# Interface review of a minibinder against YbeY

The target was YbeY from an unclassified member of the Enterobacteriaceae, an endoribonuclease involved in ribosomal RNA maturation. The site combined a largely hydrophobic groove between a helix and a sheet with an exposed strand edge.

Target sequence: MIKITLNYNNYCKNYNNLPMKNILYNWLNTIFHSYKKKFVINICVVEKKIIQNLNTKFLNINKVTNVLCFSYEDHFFKKFLLGDIILCKEVIEYEALIYNKKIEEYWAHMIIHSSLHLLKFDHIYDNDKKIMQLEEIKLLNILGYSNPYN

Starting 70-residue binder: KELPFSEAHKLLAILEIVKLLLGRAQEAAKNKKLKKAYADYIAELKRKIKEYEGVIKKYGIRVKKARAAN

Structure prediction before any mutation:
Amino acid sequence: MIKITLNYNNYCKNYNNLPMKNILYNWLNTIFHSYKKKFVINICVVEKKIIQNLNTKFLNINKVTNVLCFSYEDHFFKKFLLGDIILCKEVIEYEALIYNKKIEEYWAHMIIHSSLHLLKFDHIYDNDKKIMQLEEIKLLNILGYSNPYN
Amino acid sequence: KELPFSEAHKLLAILEIVKLLLGRAQEAAKNKKLKKAYADYIAELKRKIKEYEGVIKKYGIRVKKARAAN
């Protein structure tokens, strides 16, 4: 039985700097491997205007952001974590440049960060901000990336 | 073939994205030089919207929790 089902769509004009689906799947496996749950994760990459409209629609916040996370009730099976990760390509690229991070490393950090929030929504992971940052550092290190908070 | 409930949640976010893309395509199609180029794309987006709305209604899909990540 497959532990993770990944749906991955790019709604931006080009695919430059995006992680390949097999790499995303490997990152998600690393993040979720220790949890006794099945995961259905939808990842959408979008432009600033689209994520701003989603932020308005679902959170009533009319602002651009780097990532939006949604969780869904599993009324029928009660055994899946059902989650969406919506990523703004332009903001993530800009932040990677400003923070002097390699683009692939910064994508990995965004995926780890958002995935931990999905776990937090389902009460699988319920730790404060500092403990969450330590877990991010640990997971990035396992993937071969540096500490994002230095 | 029917999309199972466990995979259908993705359609809520995708529906809103497709609606926004439709609006952009319709605005672009107001330019007479571009109208024909967008016609099939607009028709396909409209078809997807109708399909996705049907699945969302069938399963009663609702967001449990949401946040901006920073």

The binder's N-terminal loop lay on the sheet near target V40 and L82, and its first helix ran along target I50, L54 and F58. Its C-terminal strand paired with the target backbone from V67 to S71.

All structures and binding effects described here were computed, not measured. Each design was compared with its parent, the best design up to that point, and mutations always refer to the binder.

## The loop, helix and strand contacts

The first design combined F5E and L11T in the N-terminal loop. F5 had rested on target D74, F76 and L82, while L11 had no consistent partner. Predicted binding was greatly reduced, and the binder could not be placed reliably. A carboxylate may have been poorly suited to a hydrophobic patch beside an aspartate.

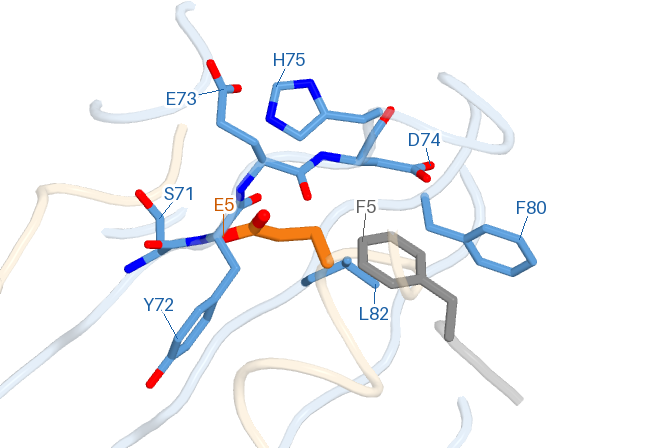
F5E overlaid on the parent's pose near target D74, F80 and L82, with the old side chain gray, the new one orange and target residues blue. The close-ups each come from a single predicted structure, whose polar contacts are dashed; only those that persist from model to model count as bonds in the text.

H9N changed a loop histidine that hydrogen-bonded to the backbone of target V40, and K64I replaced a strand lysine that formed salt bridges with target E73 and D122. The pair ranked far worse and gave no dependable pose. Losing either polar anchor could have been responsible.

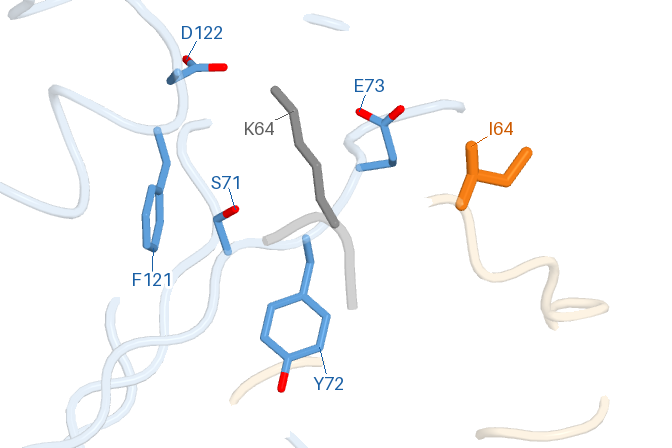
K64I on the parent's pose, near target E73 and D122.

Next came I17L and K65M. I17 had sat in the groove among target Y11, C44, V46, I50 and L54, while K65 paired with target S71 and leaned on F121. These mutations were predicted to weaken binding sharply, leaving the placement uncertain. Leucine kept the hydrophobicity, so its different branching or the lost lysine may have mattered.

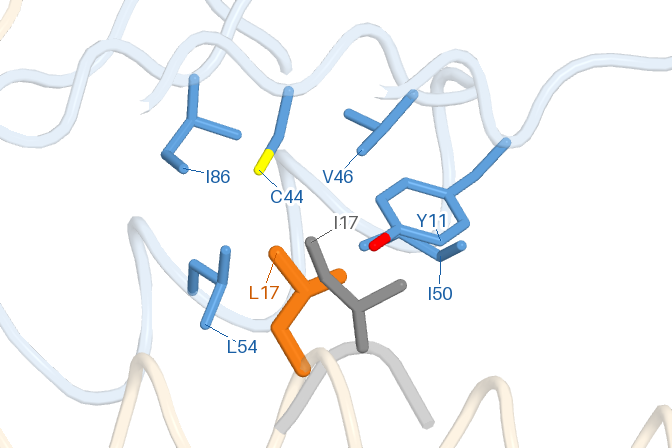
I17L among target Y11, C44, V46, I50, L54 and I86.

F5L removed the ring lying against target F76 and L82, and R67S shortened a strand side chain that lay on target H117 and F121. The combination was predicted to be strongly deleterious, with no well-defined complex. Both replacements were smaller and probably offered less packing surface.

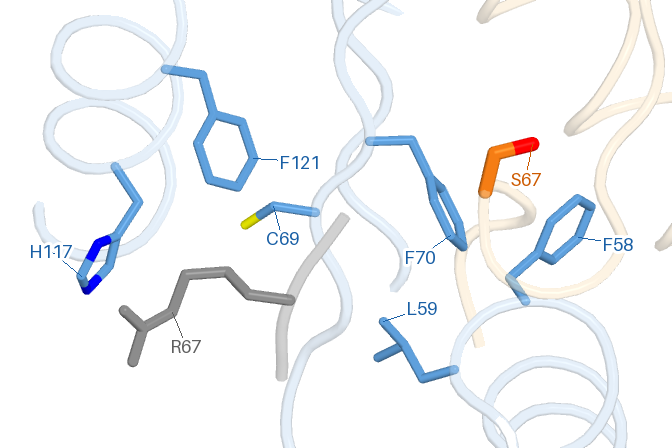
R67S on the parent's pose, near target C69, H117 and F121.

The groove mutation I17L was then paired with K65S, at the lysine beside target S71 and F121. This design ranked far worse and had no reliable pose. Since both I17L designs also removed K65, the two positions could not be judged separately.

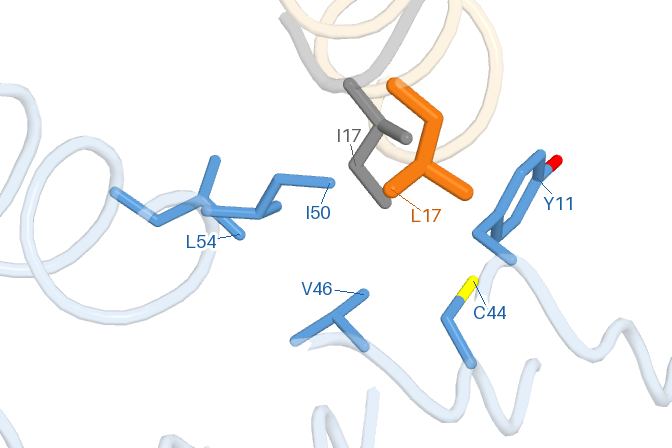
I17L on the parent's pose, facing target C44, V46 and I50.

Farther along the first helix, L21I altered a contact with target Y11, and R24V removed a salt bridge to target E47. Predicted binding was much reduced, and no clear docking emerged. Two β-branched residues, which helices tend to disfavor, may have added to the cost.

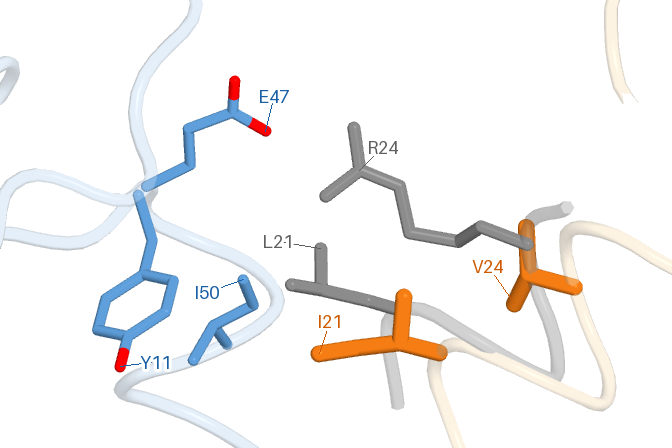
L21I and R24V on the parent's pose, near target Y11, E47 and I50.

L11T, at the loop position without a steady partner, was combined with R24Q, at the arginine bridging to target E47. The design ranked better and became the parent. In a shifted pose, T11 nestled against target Y72 and L82 and hydrogen-bonded to D84, while Q24 only grazed target K49 and I50. The backbone of binder A8 gained a bond to target N42, although binder K64 and K65 lost some contacts. Threonine's methyl and hydroxyl plausibly suited this mixed patch, but L11T was never tested alone and had not offset F5E.

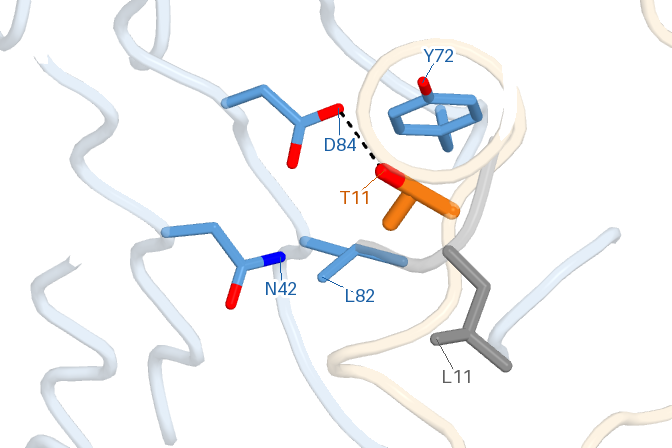
L11T beside target N42, Y72, L82 and D84.

## The groove and its flanks

A13V enlarged a helix residue touching target F70, and Y59R replaced a second-helix tyrosine resting on target F76. Predicted binding was essentially unchanged, so the parent was kept. V13 additionally reached target L54, F58 and I86, and R59 formed a salt bridge with target D74. These gains may have been offset by the lost aromatic contact.

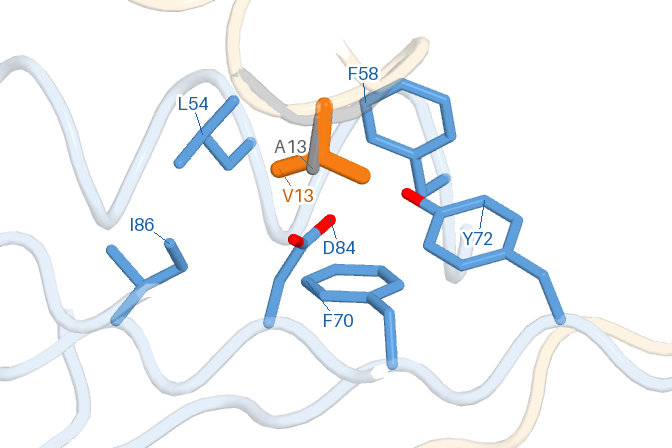
A13V among target L54, F58, F70 and I86.

In the strand, V63Q and A68L changed residues in light contact with the target, the former with F70 and the latter with N66 and H113. The result ranked far worse. Q63 only brushed target F58, F70 and S71, L68 packed against target H113, and binder F5 and A8 lost contacts. A polar amide may have suited the aromatic surface poorly, or the larger leucine may have displaced the binder.

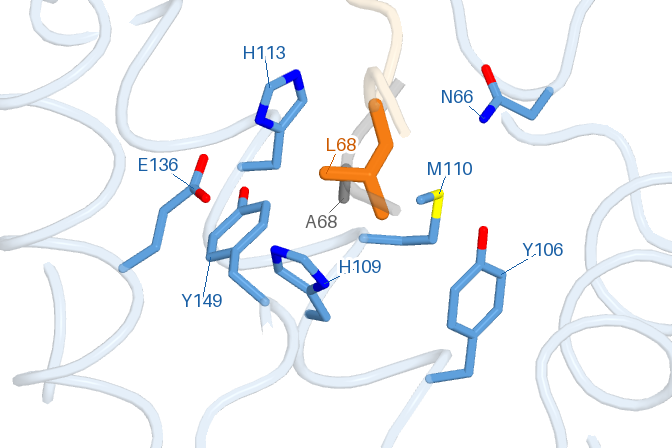
A68L near target N66, H109, M110 and H113.

H9K replaced a histidine that now skimmed target N7 and N42, while R62K altered a salt-bridge partner of target E73. Together they were predicted to weaken binding greatly, and the pose became uncertain. The parent's contacts did not explain so large an effect.

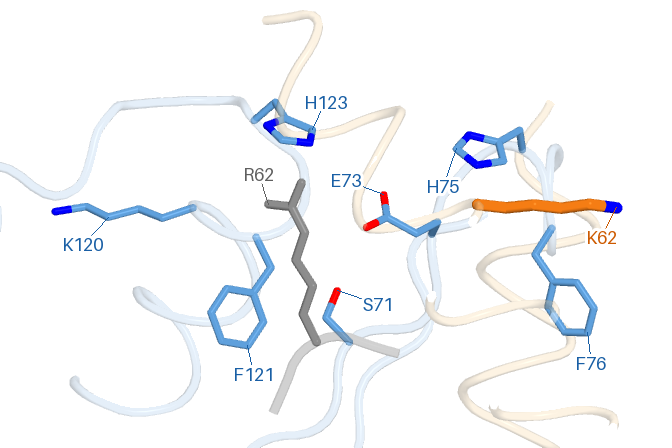
R62K on the parent's pose, near target E73 and H75.

E16L and Y59A followed. E16 had lain against target L54 and F58 and formed a salt bridge with K57, and Y59 had touched target F76. Predicted binding was markedly reduced. L16 kept the same neighbors without the charge pairing, and A59 made no lasting contact. Either loss could have accounted for the drop.

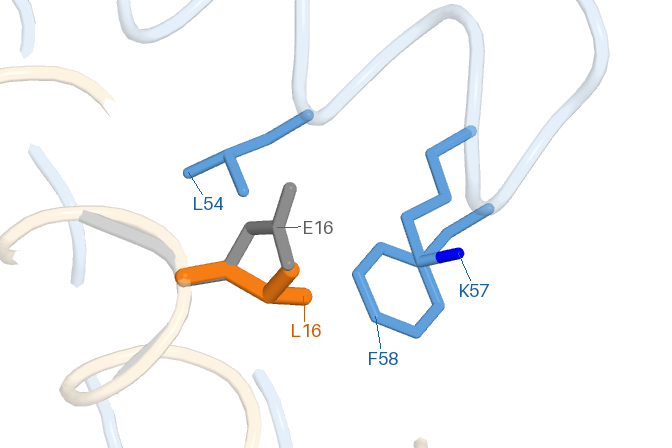
E16L beside target L54, K57 and F58.

I17D changed the isoleucine seated among target V46, I50, L54 and I86, and K64Y changed a lysine now lying on target F121. This design ranked far worse, without a trustworthy pose. Burying a charge in the hydrophobic groove was the likeliest cause, though the tyrosine may have contributed.

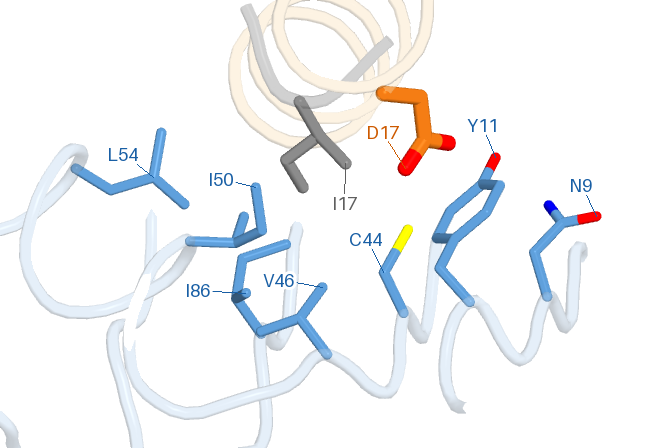
I17D on the parent's pose, among target V46, I50, L54 and I86.

## The strand edge and the surface around target Y72

R62M removed the salt bridge to target E73, and K64W replaced the lysine against target F121. Predicted binding was greatly improved, and both were carried forward. M62 paired through its backbone with target E73. W64 did the same with target S71, spread over Y72, E73 and F121, and hydrogen-bonded to the F121 backbone. More complete strand pairing was a plausible reason, though neither mutation could be credited alone.

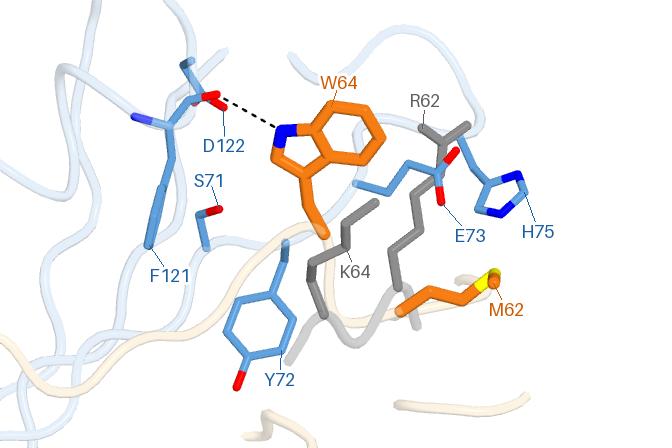
R62M and K64W near target S71, E73 and F121, with the old binder laid onto the new pose.

T11L changed the threonine hydrogen-bonded to target Y72 and D84, and R67H changed the arginine that bonded to target H117 and lay on F121. The pair was predicted to be highly deleterious. L11 retained the packing but neither hydrogen bond. H67 kept its backbone pairing but lost the bond to target H117 and the F121 contact, suggesting that polar bonds or reach mattered.

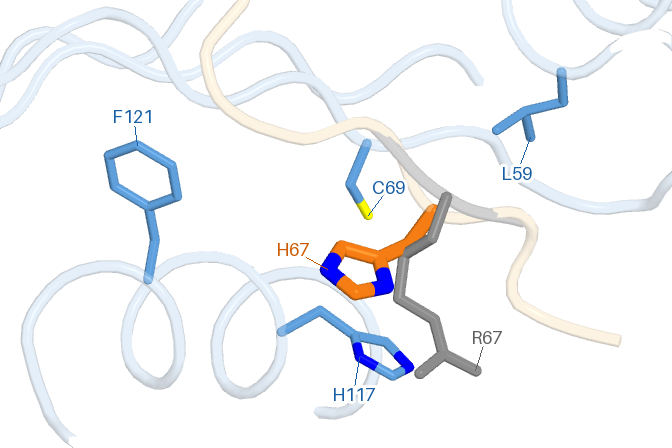
R67H beside target C69, H117 and F121.

L20Q altered a helix contact with target I50 and N53, while K65V replaced the lysine on target S71 and F121. The effect was predicted to be neutral, and the parent stayed. Q20 added a hydrogen bond to target N53, and V65 kept its backbone pairing but no longer reached target F121. The changes may have been minor or may have cancelled.

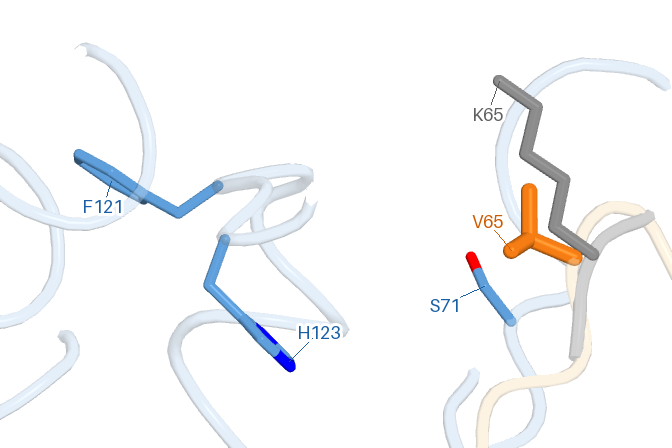
K65V near target S71, F121 and H123.

L12P changed a residue at the start of the first helix that lightly touched target F58 and Y72, and W64K replaced the tryptophan spanning target S71 to E73 and F121. This design ranked better and became the parent. P12 settled against target Y72, while K64 preserved the backbone pairing and formed a salt bridge with target D122. Proline often suits a helix's first turn and may have stiffened it, while the salt bridge may have compensated for the lost ring.

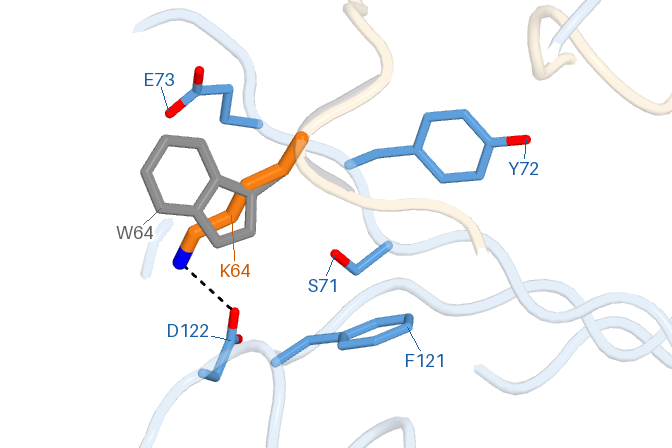
W64K beside target S71, E73, F121 and D122.

V63L enlarged the valine against target F58, F70 and Y72, and K65R replaced the lysine at target S71 and F121. Predicted binding was about the same, and neither was retained. Both new residues kept their predecessors' partners, consistent with their similar chemistry.

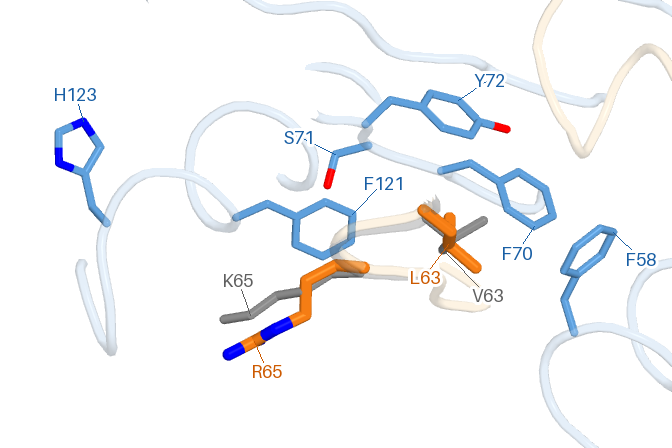
V63L and K65R near target F58, F70, Y72 and F121.

T11W replaced the threonine bonded to target D84, and K64N replaced the lysine paired with target D122. The design ranked far worse. W11 extended to target V40, N42 and G83 but lost the hydrogen bond, and N64 traded the salt bridge for a bond to target S71. Binder F5 and A8 came away from target V40, suggesting that the indole crowded the loop.

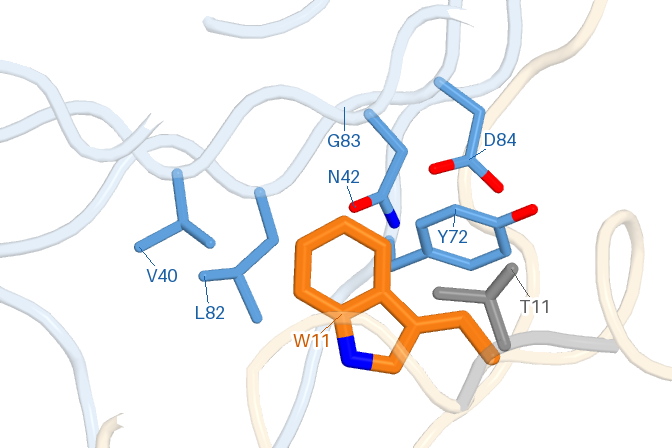
T11W among target V40, N42, Y72, L82 and D84.

## The whole interface

The best design carried L11T, L12P, R24Q and R62M, and ranked far better than the start.

Its sequence: KELPFSEAHKTPAILEIVKLLLGQAQEAAKNKKLKKAYADYIAELKRKIKEYEGVIKKYGIMVKKARAAN

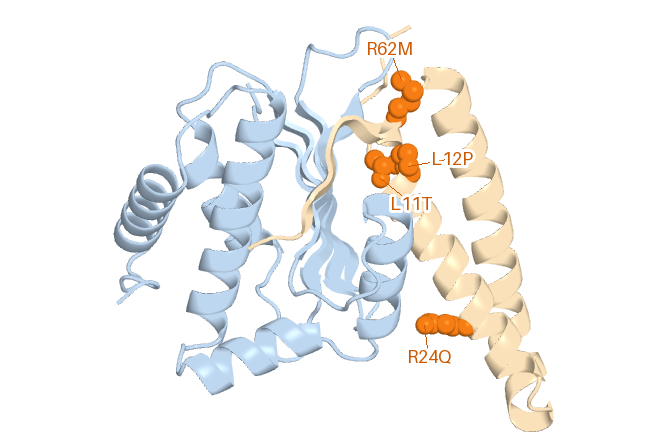
The final complex, with the target pale blue, the binder pale orange and side chains that differ from the start as orange spheres.

The predictions favored a binder strand whose backbone paired with target E73, S71, C69 and V67. Along it, they favored methionine at 62, valine or leucine at 63 against the target's aromatic residues, lysine or tryptophan at 64, and arginine at 67 reaching target H117 and F121. Binder position 65 accepted valine or arginine in later parents.

In the groove, the preferred binder residues were a hydrophobic I17 and an acidic E16 facing target K57. Over the sheet, they were an aromatic F5, a small polar T11 bonding to target D84, and P12 against target Y72.

Because mutations came in pairs, these individual preferences remained inferences. With that caveat, the predictions argued against acidic residues at binder positions 5 and 17, large hydrophobic residues at 11, shorter side chains at 67, and giving up the salt bridge at 16.